Substitutions in a minibinder against a Mesorhizobium RelE/ParE family toxin

The target is a type II toxin-antitoxin system RelE/ParE family toxin from an unclassified Mesorhizobium, possibly one domain of it: MEHEVVFHPQAKVELEELYEHISERASPAIAWSFVAGIRDHCRSLSTFPARGTERTEIKPGLRIVGYRRTVSIAFAVENERVLILGIFYGGRNITPELFEERR

The starting design is a minibinder of 94 residues: DNSFPVTVEGEYMTIYVAVDGDEVHFMFERDGEIGGAKVIKKKDLEKFYDDVKNDSDKELKKLLKEVAKKLKVSLKEVKKVLREAIKEVLKKLQ

Co-folded model of the target and the binder:
């Protein structure tokens, strides 16, 4: 049974910001490839959603999985859905405050 | 399109590569820090490899020194990983 993968609005914003960050510092081509890879990785959670590390101390039900060693994808598995709650690049601190509005 | 991404990890840094049409884009990176980028036409990849090896392009050498400084790695490491990245791209484009 596959879970529907849904992106929280803030995760979409973070992807857009990452695209701009890489595009400005490297190129649109690399930025597009990098962001596309993140999206593909997120969508792979539809079949194997119990991946990553549980980080309940940050937010109940939260899991974090890595991508290319530099990206952390925060997500939760809810009622046959995987909700992508955040996309964090470059070793940003992932704190409970980031998720106060993300459900 | 970017259906041909390549990642080459050295001991201290990473180079990400994307191919866009006849262009090959290199991004130099370490632990989330982007040290620089370079775009090379596919037809020029072998010359690019030679220029890296022989320090025969003054502007390229300047770029690689700035990458090394920003990522806090040796110029030797930057050149080594870049030569490996170019070879991997050439192999996949054959």
């Amino acid at each position: 049974m596959e879970h529907e993968v849904v992106f929280h609005p803030q995760a979409k914003v973070e992807l857009e910001e990452l695209y701009e960050h890489i595009s400005e510092r490297a190129s649109p081509a690399i930025a597009w490839s990098f962001v596309a890879g993140i999206r593909d990785h997120c969508r792979s959670l539809s079949t194997f959603p119990a991946r990553g590390t549980e980080r309940t101390e940050i937010k109940p039900g939260l899991r974090i999985v890595g991508y290319r060693r530099t990206v952390s994808i925060a997500f939760a598995v809810e009622n046959e859905r995987v909700l992508i709650l955040g996309i964090f690049y470059g070793g940003r601190n992932i704190t409970p405050e980031l998720f106060e509005e993300r459900r | 399109d970017n259906s041909f991404p390549v990642t080459v990890e050295g001991e201290y840094m990473t180079i990400y590569v994307a191919v866009d049409g006849d262009e090959v884009h290199f991004m130099f990176e370490r632990d989330g820090e982007i040290g620089g980028a370079k775009v090379i036409k596919k037809k020029d990849l072998e010359k690019f490899y030679d220029d890296v090896k022989n320090d025969s392009d003054k502007e390229l050498k300047k770029l690689l020194k700035e990458v090394a400084k920003k990522l806090k790695v040796s110029l030797k490491e930057v050149k080594k990983v870049l030569r490996e990245a170019i070879k991997e791209v050439l192999k996949k484009l054959q």

The site combines a largely helical stretch of the target, from His21 to Gly37, with its strand and loop residues Tyr67 to Thr70, Tyr89 and Gly90. The binder's strands cover the nonpolar Ile22, Ala26, Ala29, Ile30 and Phe34 of the target, while polar side chains meet its Arg68 and Arg69. All structures and changes in binding described here are computed predictions, not measurements.

The first design adds Thr7Phe and Gly36Thr to the starting sequence, and its binding is predicted to underperform that initial running best. In the binder's first strand, Thr7 hydrogen bonds to target Arg68, whereas phenylalanine can only lie against it. Position 36 makes no lasting contact in either form. The lost bond is a plausible cause, though the pair cannot be separated.

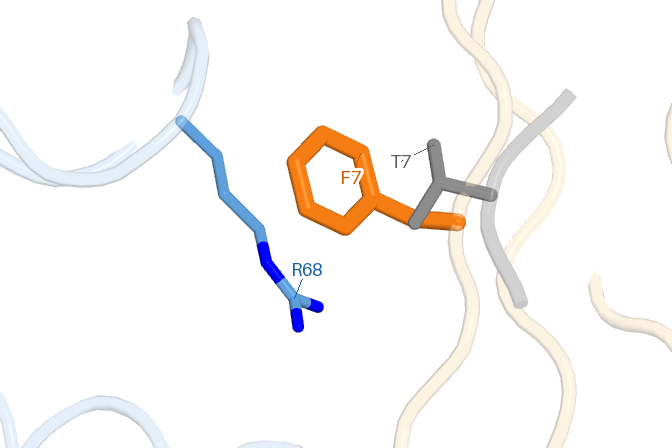
Thr7Phe beside target Arg68, with the old side chain gray, the new one orange and target residues blue. Only one of the repeated predictions is pictured each time, with dashes for its possible hydrogen bonds; a bond that most other predictions lack is treated as absent in the text.

With Asn2Gln and Ala18Asp, the modelled outcome is a binder likely far looser than the running best. The binder's Asn2 has no steady partner, but its Ala18, in the second strand, rests on target Ile30. The variant cannot be placed reliably, perhaps because burying a carboxylate against a hydrocarbon side chain is costly.

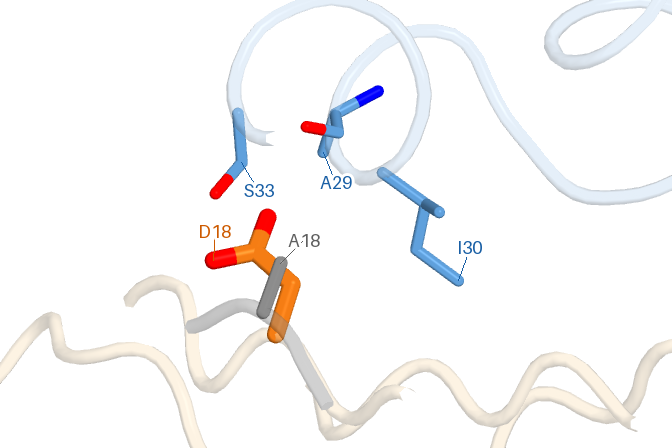
Ala18Asp with target Ala29, Ile30 and Ser33.

Asn2Ser with His25Tyr appears strongly detrimental to predicted binding. His25, in the binder's third strand, hydrogen bonds to target Ser27 while lying against Ala29 and Ile30. No dependable pose emerges for the variant. The longer tyrosine may be unable to reproduce this compact fit, although position 2 also changes.

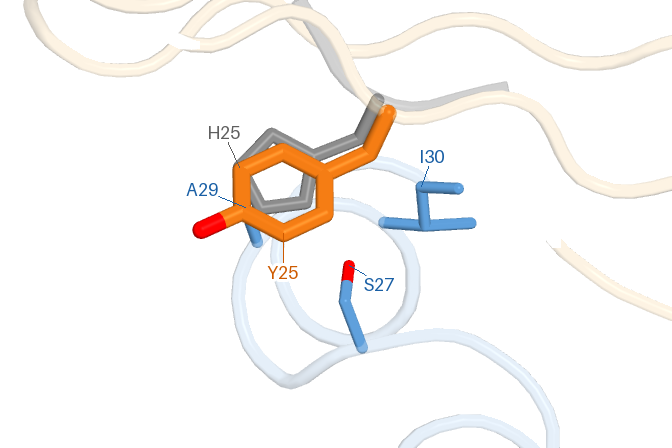
His25Tyr with target Ser27, Ala29 and Ile30.

For Met27Leu with Ile34Glu, the computation gives much weaker binding and an uncertain placement. The binder's Met27 normally covers target Ala26 and Ile30, and its Ile34, in the fourth strand, meets target Ile22 and Arg25. Branched leucine may fit less readily than flexible methionine, and glutamate, though opposite in charge to arginine, cannot replace isoleucine's nonpolar surface.

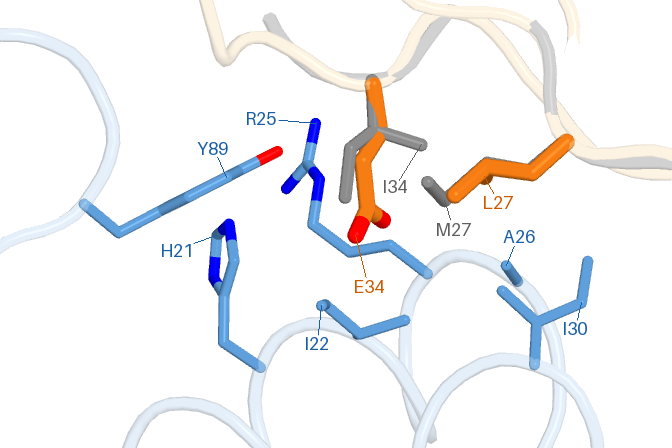
Ile34Glu and Met27Leu, laid onto the earlier pose, with target His21, Ile22, Arg25, Ala26, Ile30 and Tyr89.

The variant combining Tyr16His and Ile34Glu is expected to bind less well than the running best. It too lacks a trustworthy pose. Histidine offers a smaller, more polar ring where the binder's Tyr16 lies on target Phe34. The recurrence of Ile34Glu casts suspicion on that substitution, but it is never tested alone.

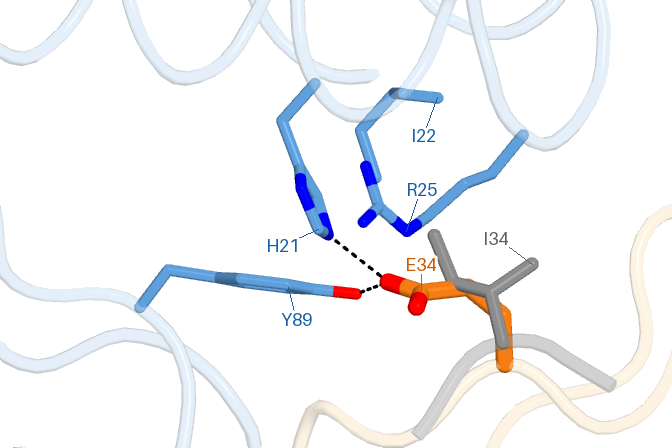
Ile34Glu with target His21, Ile22, Arg25 and Tyr89.

Glu9Asn and Tyr16Gln yield a binder modelled as roughly on par with the running best, which is retained. Asparagine trades the first strand's salt bridge with target Arg69 for a hydrogen bond, and glutamine still reaches target Phe34. In this combination, neither the charge at binder position 9 nor the ring at 16 seems essential.

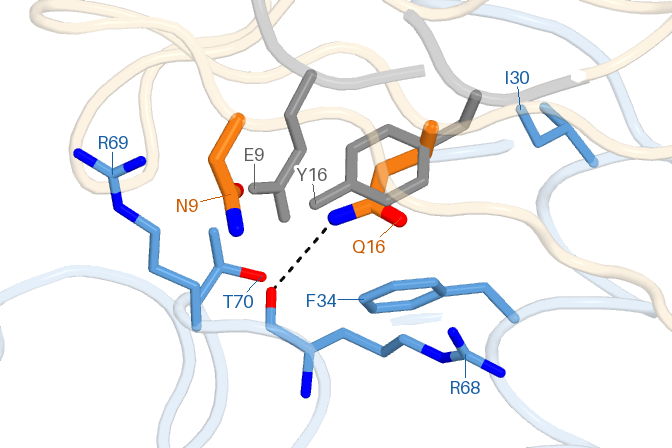
Tyr16Gln and Glu9Asn with target Ile30, Phe34, Arg68, Arg69 and Thr70.

Pro5Leu with Met27Phe appears very harmful to computed binding. The binder's loop residue Pro5 only grazes target Ser33 and Arg68, while its Met27 sits directly on Ala26 and Ile30. With no reliable pose, the cause is conjectural: a rigid ring may crowd the target helix, or losing proline may loosen the loop.

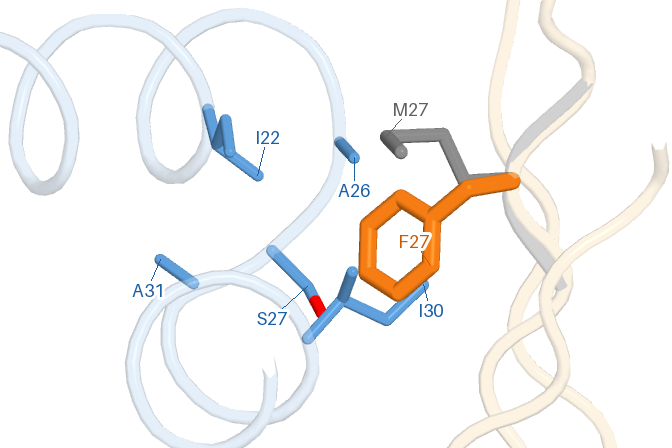
Met27Phe, laid onto the earlier pose, with target Ile22, Ala26, Ser27, Ile30 and Ala31.

Computed binding for Pro5Asp with Lys70Tyr is essentially unaltered, and neither is kept. The new aspartate hydrogen bonds to target Ser33 and forms a salt bridge with Arg68, and the tyrosine, in the binder's second helix, brushes target Arg25. The backbone of binder Ile34 also bonds to that arginine, while binder Asp20 leaves target Ala29. Exposed polar contacts compete with water, which may explain why they add so little.

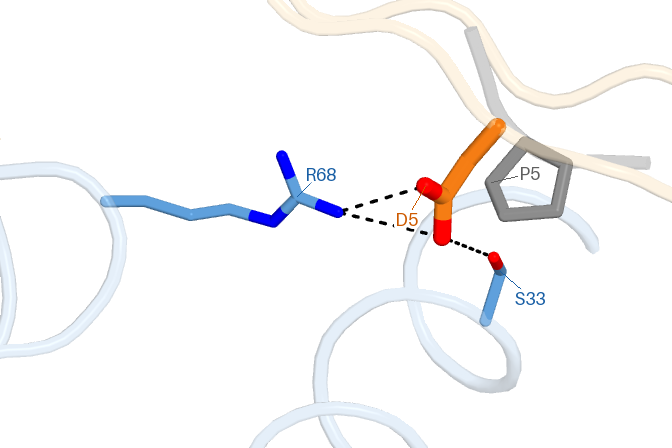
Pro5Asp with target Ser33 and Arg68.

The Phe48Met and Leu60Ile variant is predicted to outperform the running best, and replaces it. These positions lie in the binder's first and second helices and have no steady target contact before or after. Binder Ala18 gains contact with target Ala29, so altered internal packing may adjust how the sheet sits.

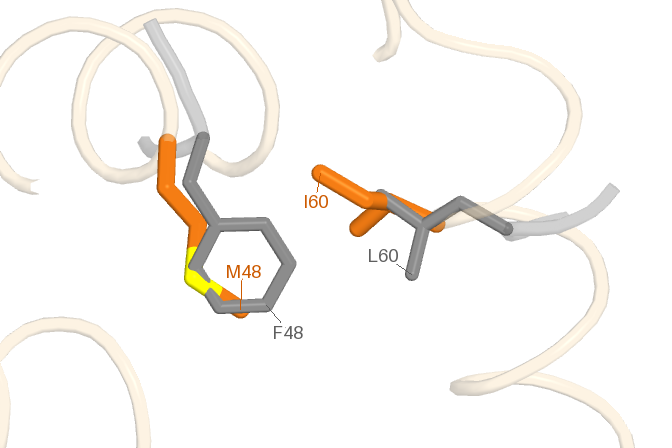
Phe48Met and Leu60Ile, with no target residue near enough to draw.

For Asp31Tyr, the modelled result is a binder likely tighter than the running best, and the substitution is carried forward. Both residues in this binder loop only skim target Thr70 and Gly90. The differences lie elsewhere: binder Phe4 settles onto target Ile30, Ser33 and Phe34, while binder Asp20 and Met27 lose target Ala29 and Ile22, respectively. The benefit may come from burying Phe4, though the local contacts do not show why it happens.

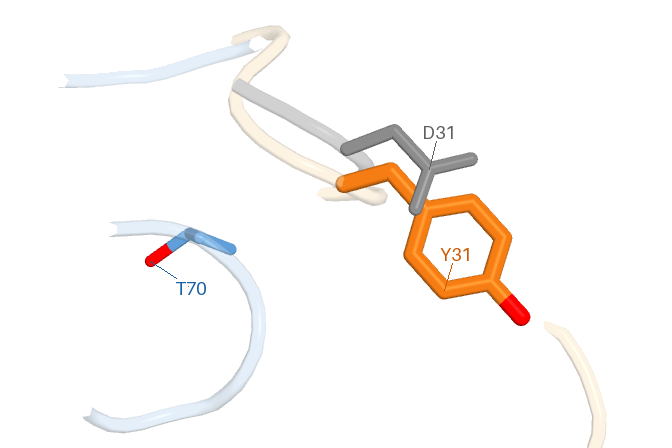
Asp31Tyr beside target Thr70.

Val17Thr appears detrimental to predicted binding. Either side chain makes only glancing contact with target Ile30, so the interface does not explain the loss. Replacing a methyl with a hydroxyl could disturb the packing behind the binder's second strand.

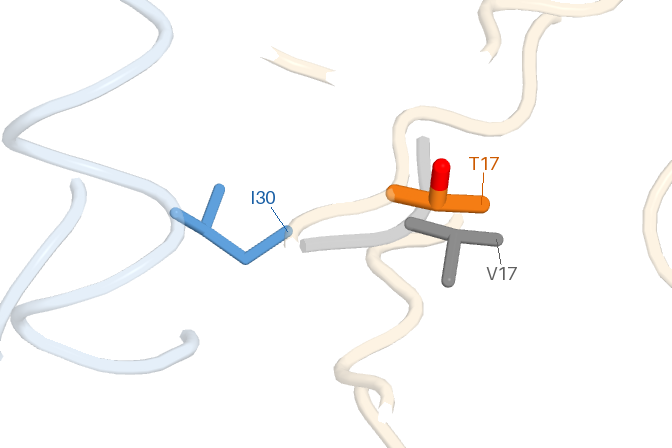
Val17Thr near target Ile30.

Phe4Tyr with Phe26Glu is computed to bind much more weakly. The binder's Phe4 lies against target Ile30, Ser33, Phe34 and Arg68, whereas tyrosine holds no steady contact. Position 26 remains marginal to target Ile30, although a charge there could unsettle the binder's third strand.

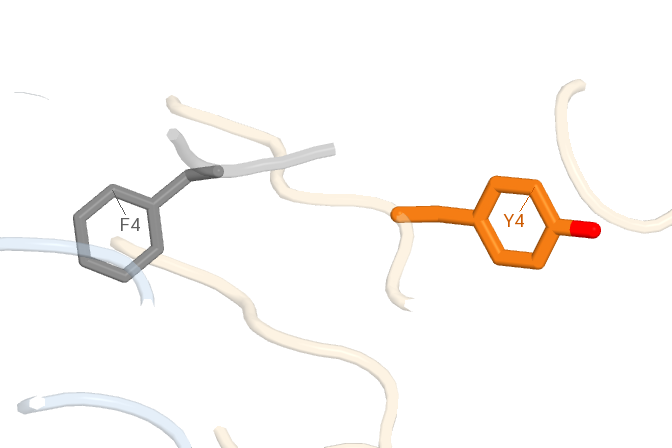
Phe4Tyr, with the old binder laid onto the new pose and no target residue near enough to draw.

The predicted binding of the Ser3Asp and Tyr16Trp variant falls far below the running best. The binder's Ser3 hydrogen bonds to target Tyr67 and, through the backbone, to Ser33; aspartate does neither. Tryptophan keeps target Phe34 and Arg68 and adds Tyr67, but binder Phe4 loses its seat. New contacts from binder Pro5, Met13 and Met27 do not compensate. Either substitution could be displacing the N-terminal loop.

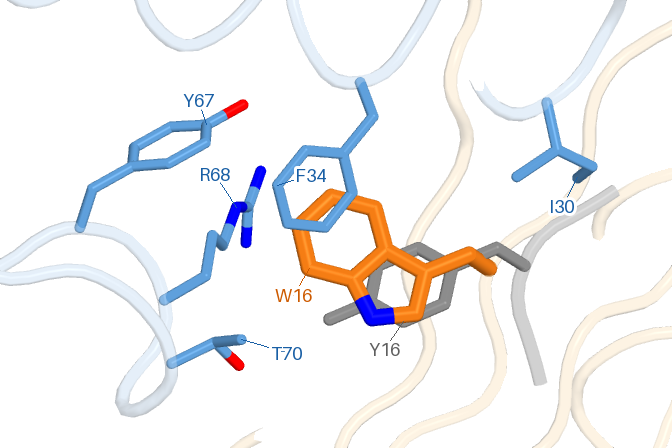
Tyr16Trp with target Ile30, Phe34, Tyr67, Arg68 and Thr70.

With Phe4Tyr alone, the model gives a binder likely far looser than the running best. The ring again leaves its site, and binder Ala18 loses target Ala29, while binder Glu9 and Tyr16 gain contacts. A single added hydroxyl thus suffices for a large predicted loss, probably because this mostly nonpolar patch cannot accommodate it.

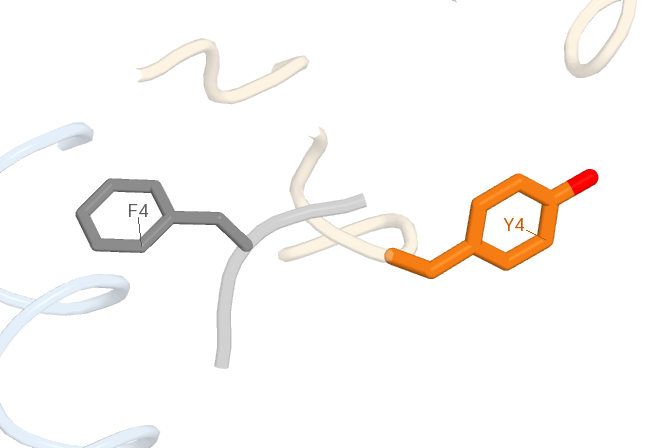
Phe4Tyr as a single substitution, with the old binder laid onto the new pose and no target residue near enough to draw.

Leu45Ala with Glu46Gln appears beneficial to modelled binding, and both enter the running best. They sit in the binder's first helix, without steady target contact in either form. The contacts do not account for the gain, which may reflect an effect on the fold.

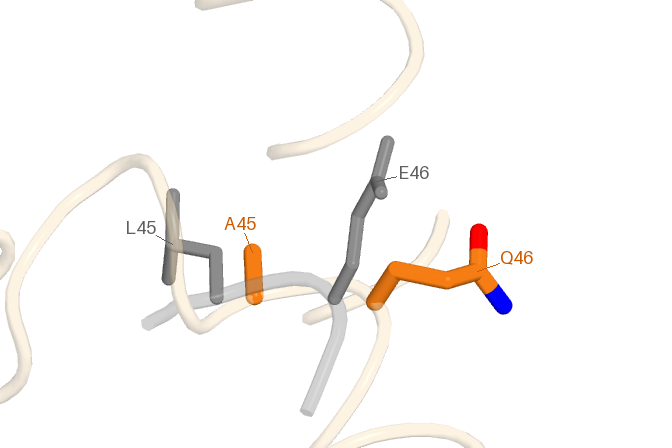
Leu45Ala and Glu46Gln, with no target residue near enough to draw.

For His25Lys, computed binding is much weaker, with no credible pose. The binder gives up the ring that bonds to target Ser27 and fits against Ala29 and Ile30. Since neither tyrosine nor lysine preserves the predicted complex, the site seems to need histidine's particular size and hydrogen-bonding geometry.

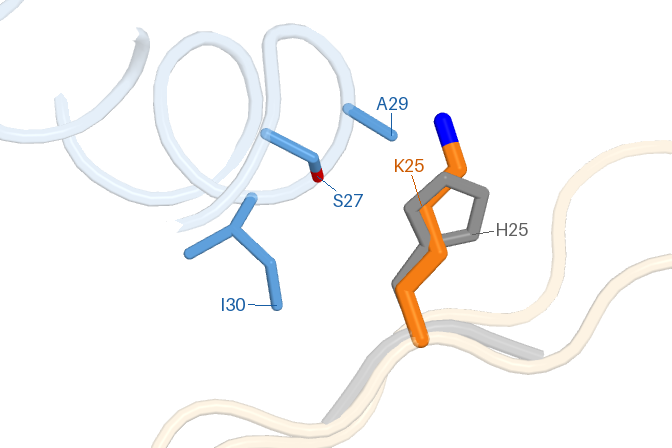
His25Lys, laid onto the earlier pose, with target Ser27, Ala29 and Ile30.

The Phe4His and Phe26Tyr variant is predicted to underperform the running best by a wide margin. Histidine keeps none of binder Phe4's packing, and binder Asp1 loses target Tyr67 and Arg68. Position 26 still only grazes target Ile30, and gains at binder Thr7, Gly10 and Asp20 do not offset the losses. As with tyrosine at position 4, a more polar ring seems poorly suited.

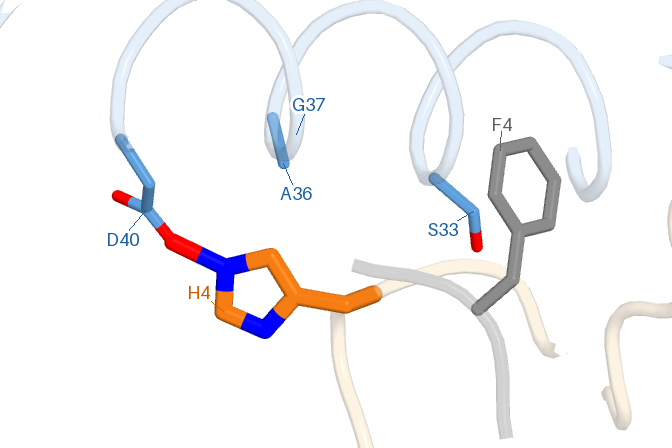
Phe4His, with the old binder laid onto the new pose, near target Ser33, Ala36, Gly37 and Asp40.

Tyr31Trp gives a binder modelled as about equal to the running best, and is not adopted. The larger ring brushes target Arg69 as well as Thr70 and Gly90, apparently burying little more at this edge.

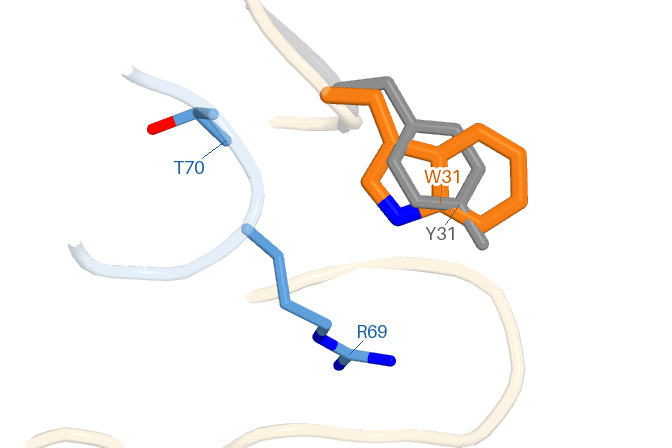
Tyr31Trp with target Arg69 and Thr70.

The best design overall carries Asp31Tyr, Leu45Ala, Glu46Gln, Phe48Met and Leu60Ile. It has a confidently modelled interface and is predicted to bind far better than the start: DNSFPVTVEGEYMTIYVAVDGDEVHFMFERYGEIGGAKVIKKKDAQKMYDDVKNDSDKEIKKLLKEVAKKLKVSLKEVKKVLREAIKEVLKKLQ

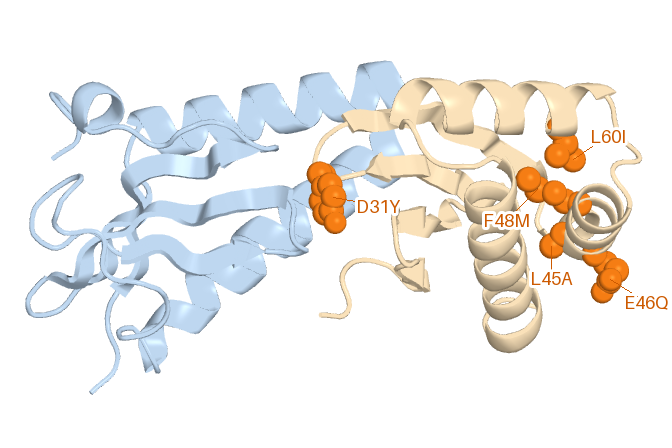
The final complex, with the target pale blue, the binder pale orange and side chains that differ from the start as orange spheres.

The predictions favor a binder that covers the target's nonpolar helical face with closely fitting side chains. Phenylalanine at binder position 4 lies on target Ile30, Ser33 and Phe34, and histidine at 25 bonds to target Ser27; single substitutions support both. Paired substitutions suggest, less firmly, a small nonpolar residue at binder position 18, flexible methionine at 27 and isoleucine at 34. Around this core, the binder's Asp1, Ser3, Thr7 and Glu9 supply polar partners for target Tyr67, Arg68 and Arg69, and its Glu29 bonds to target Tyr89.

The predictions also favor valine at binder position 17 and an aromatic residue at 31, and allow glutamine at 16 with asparagine at 9. They argue against polar rings at position 4, longer side chains at 25, and charges against target Ile22 or Ile30. Every retained substitution lies at the margin of the interface or away from it, so the predicted gains seem to come from how the binder presents its contact residues.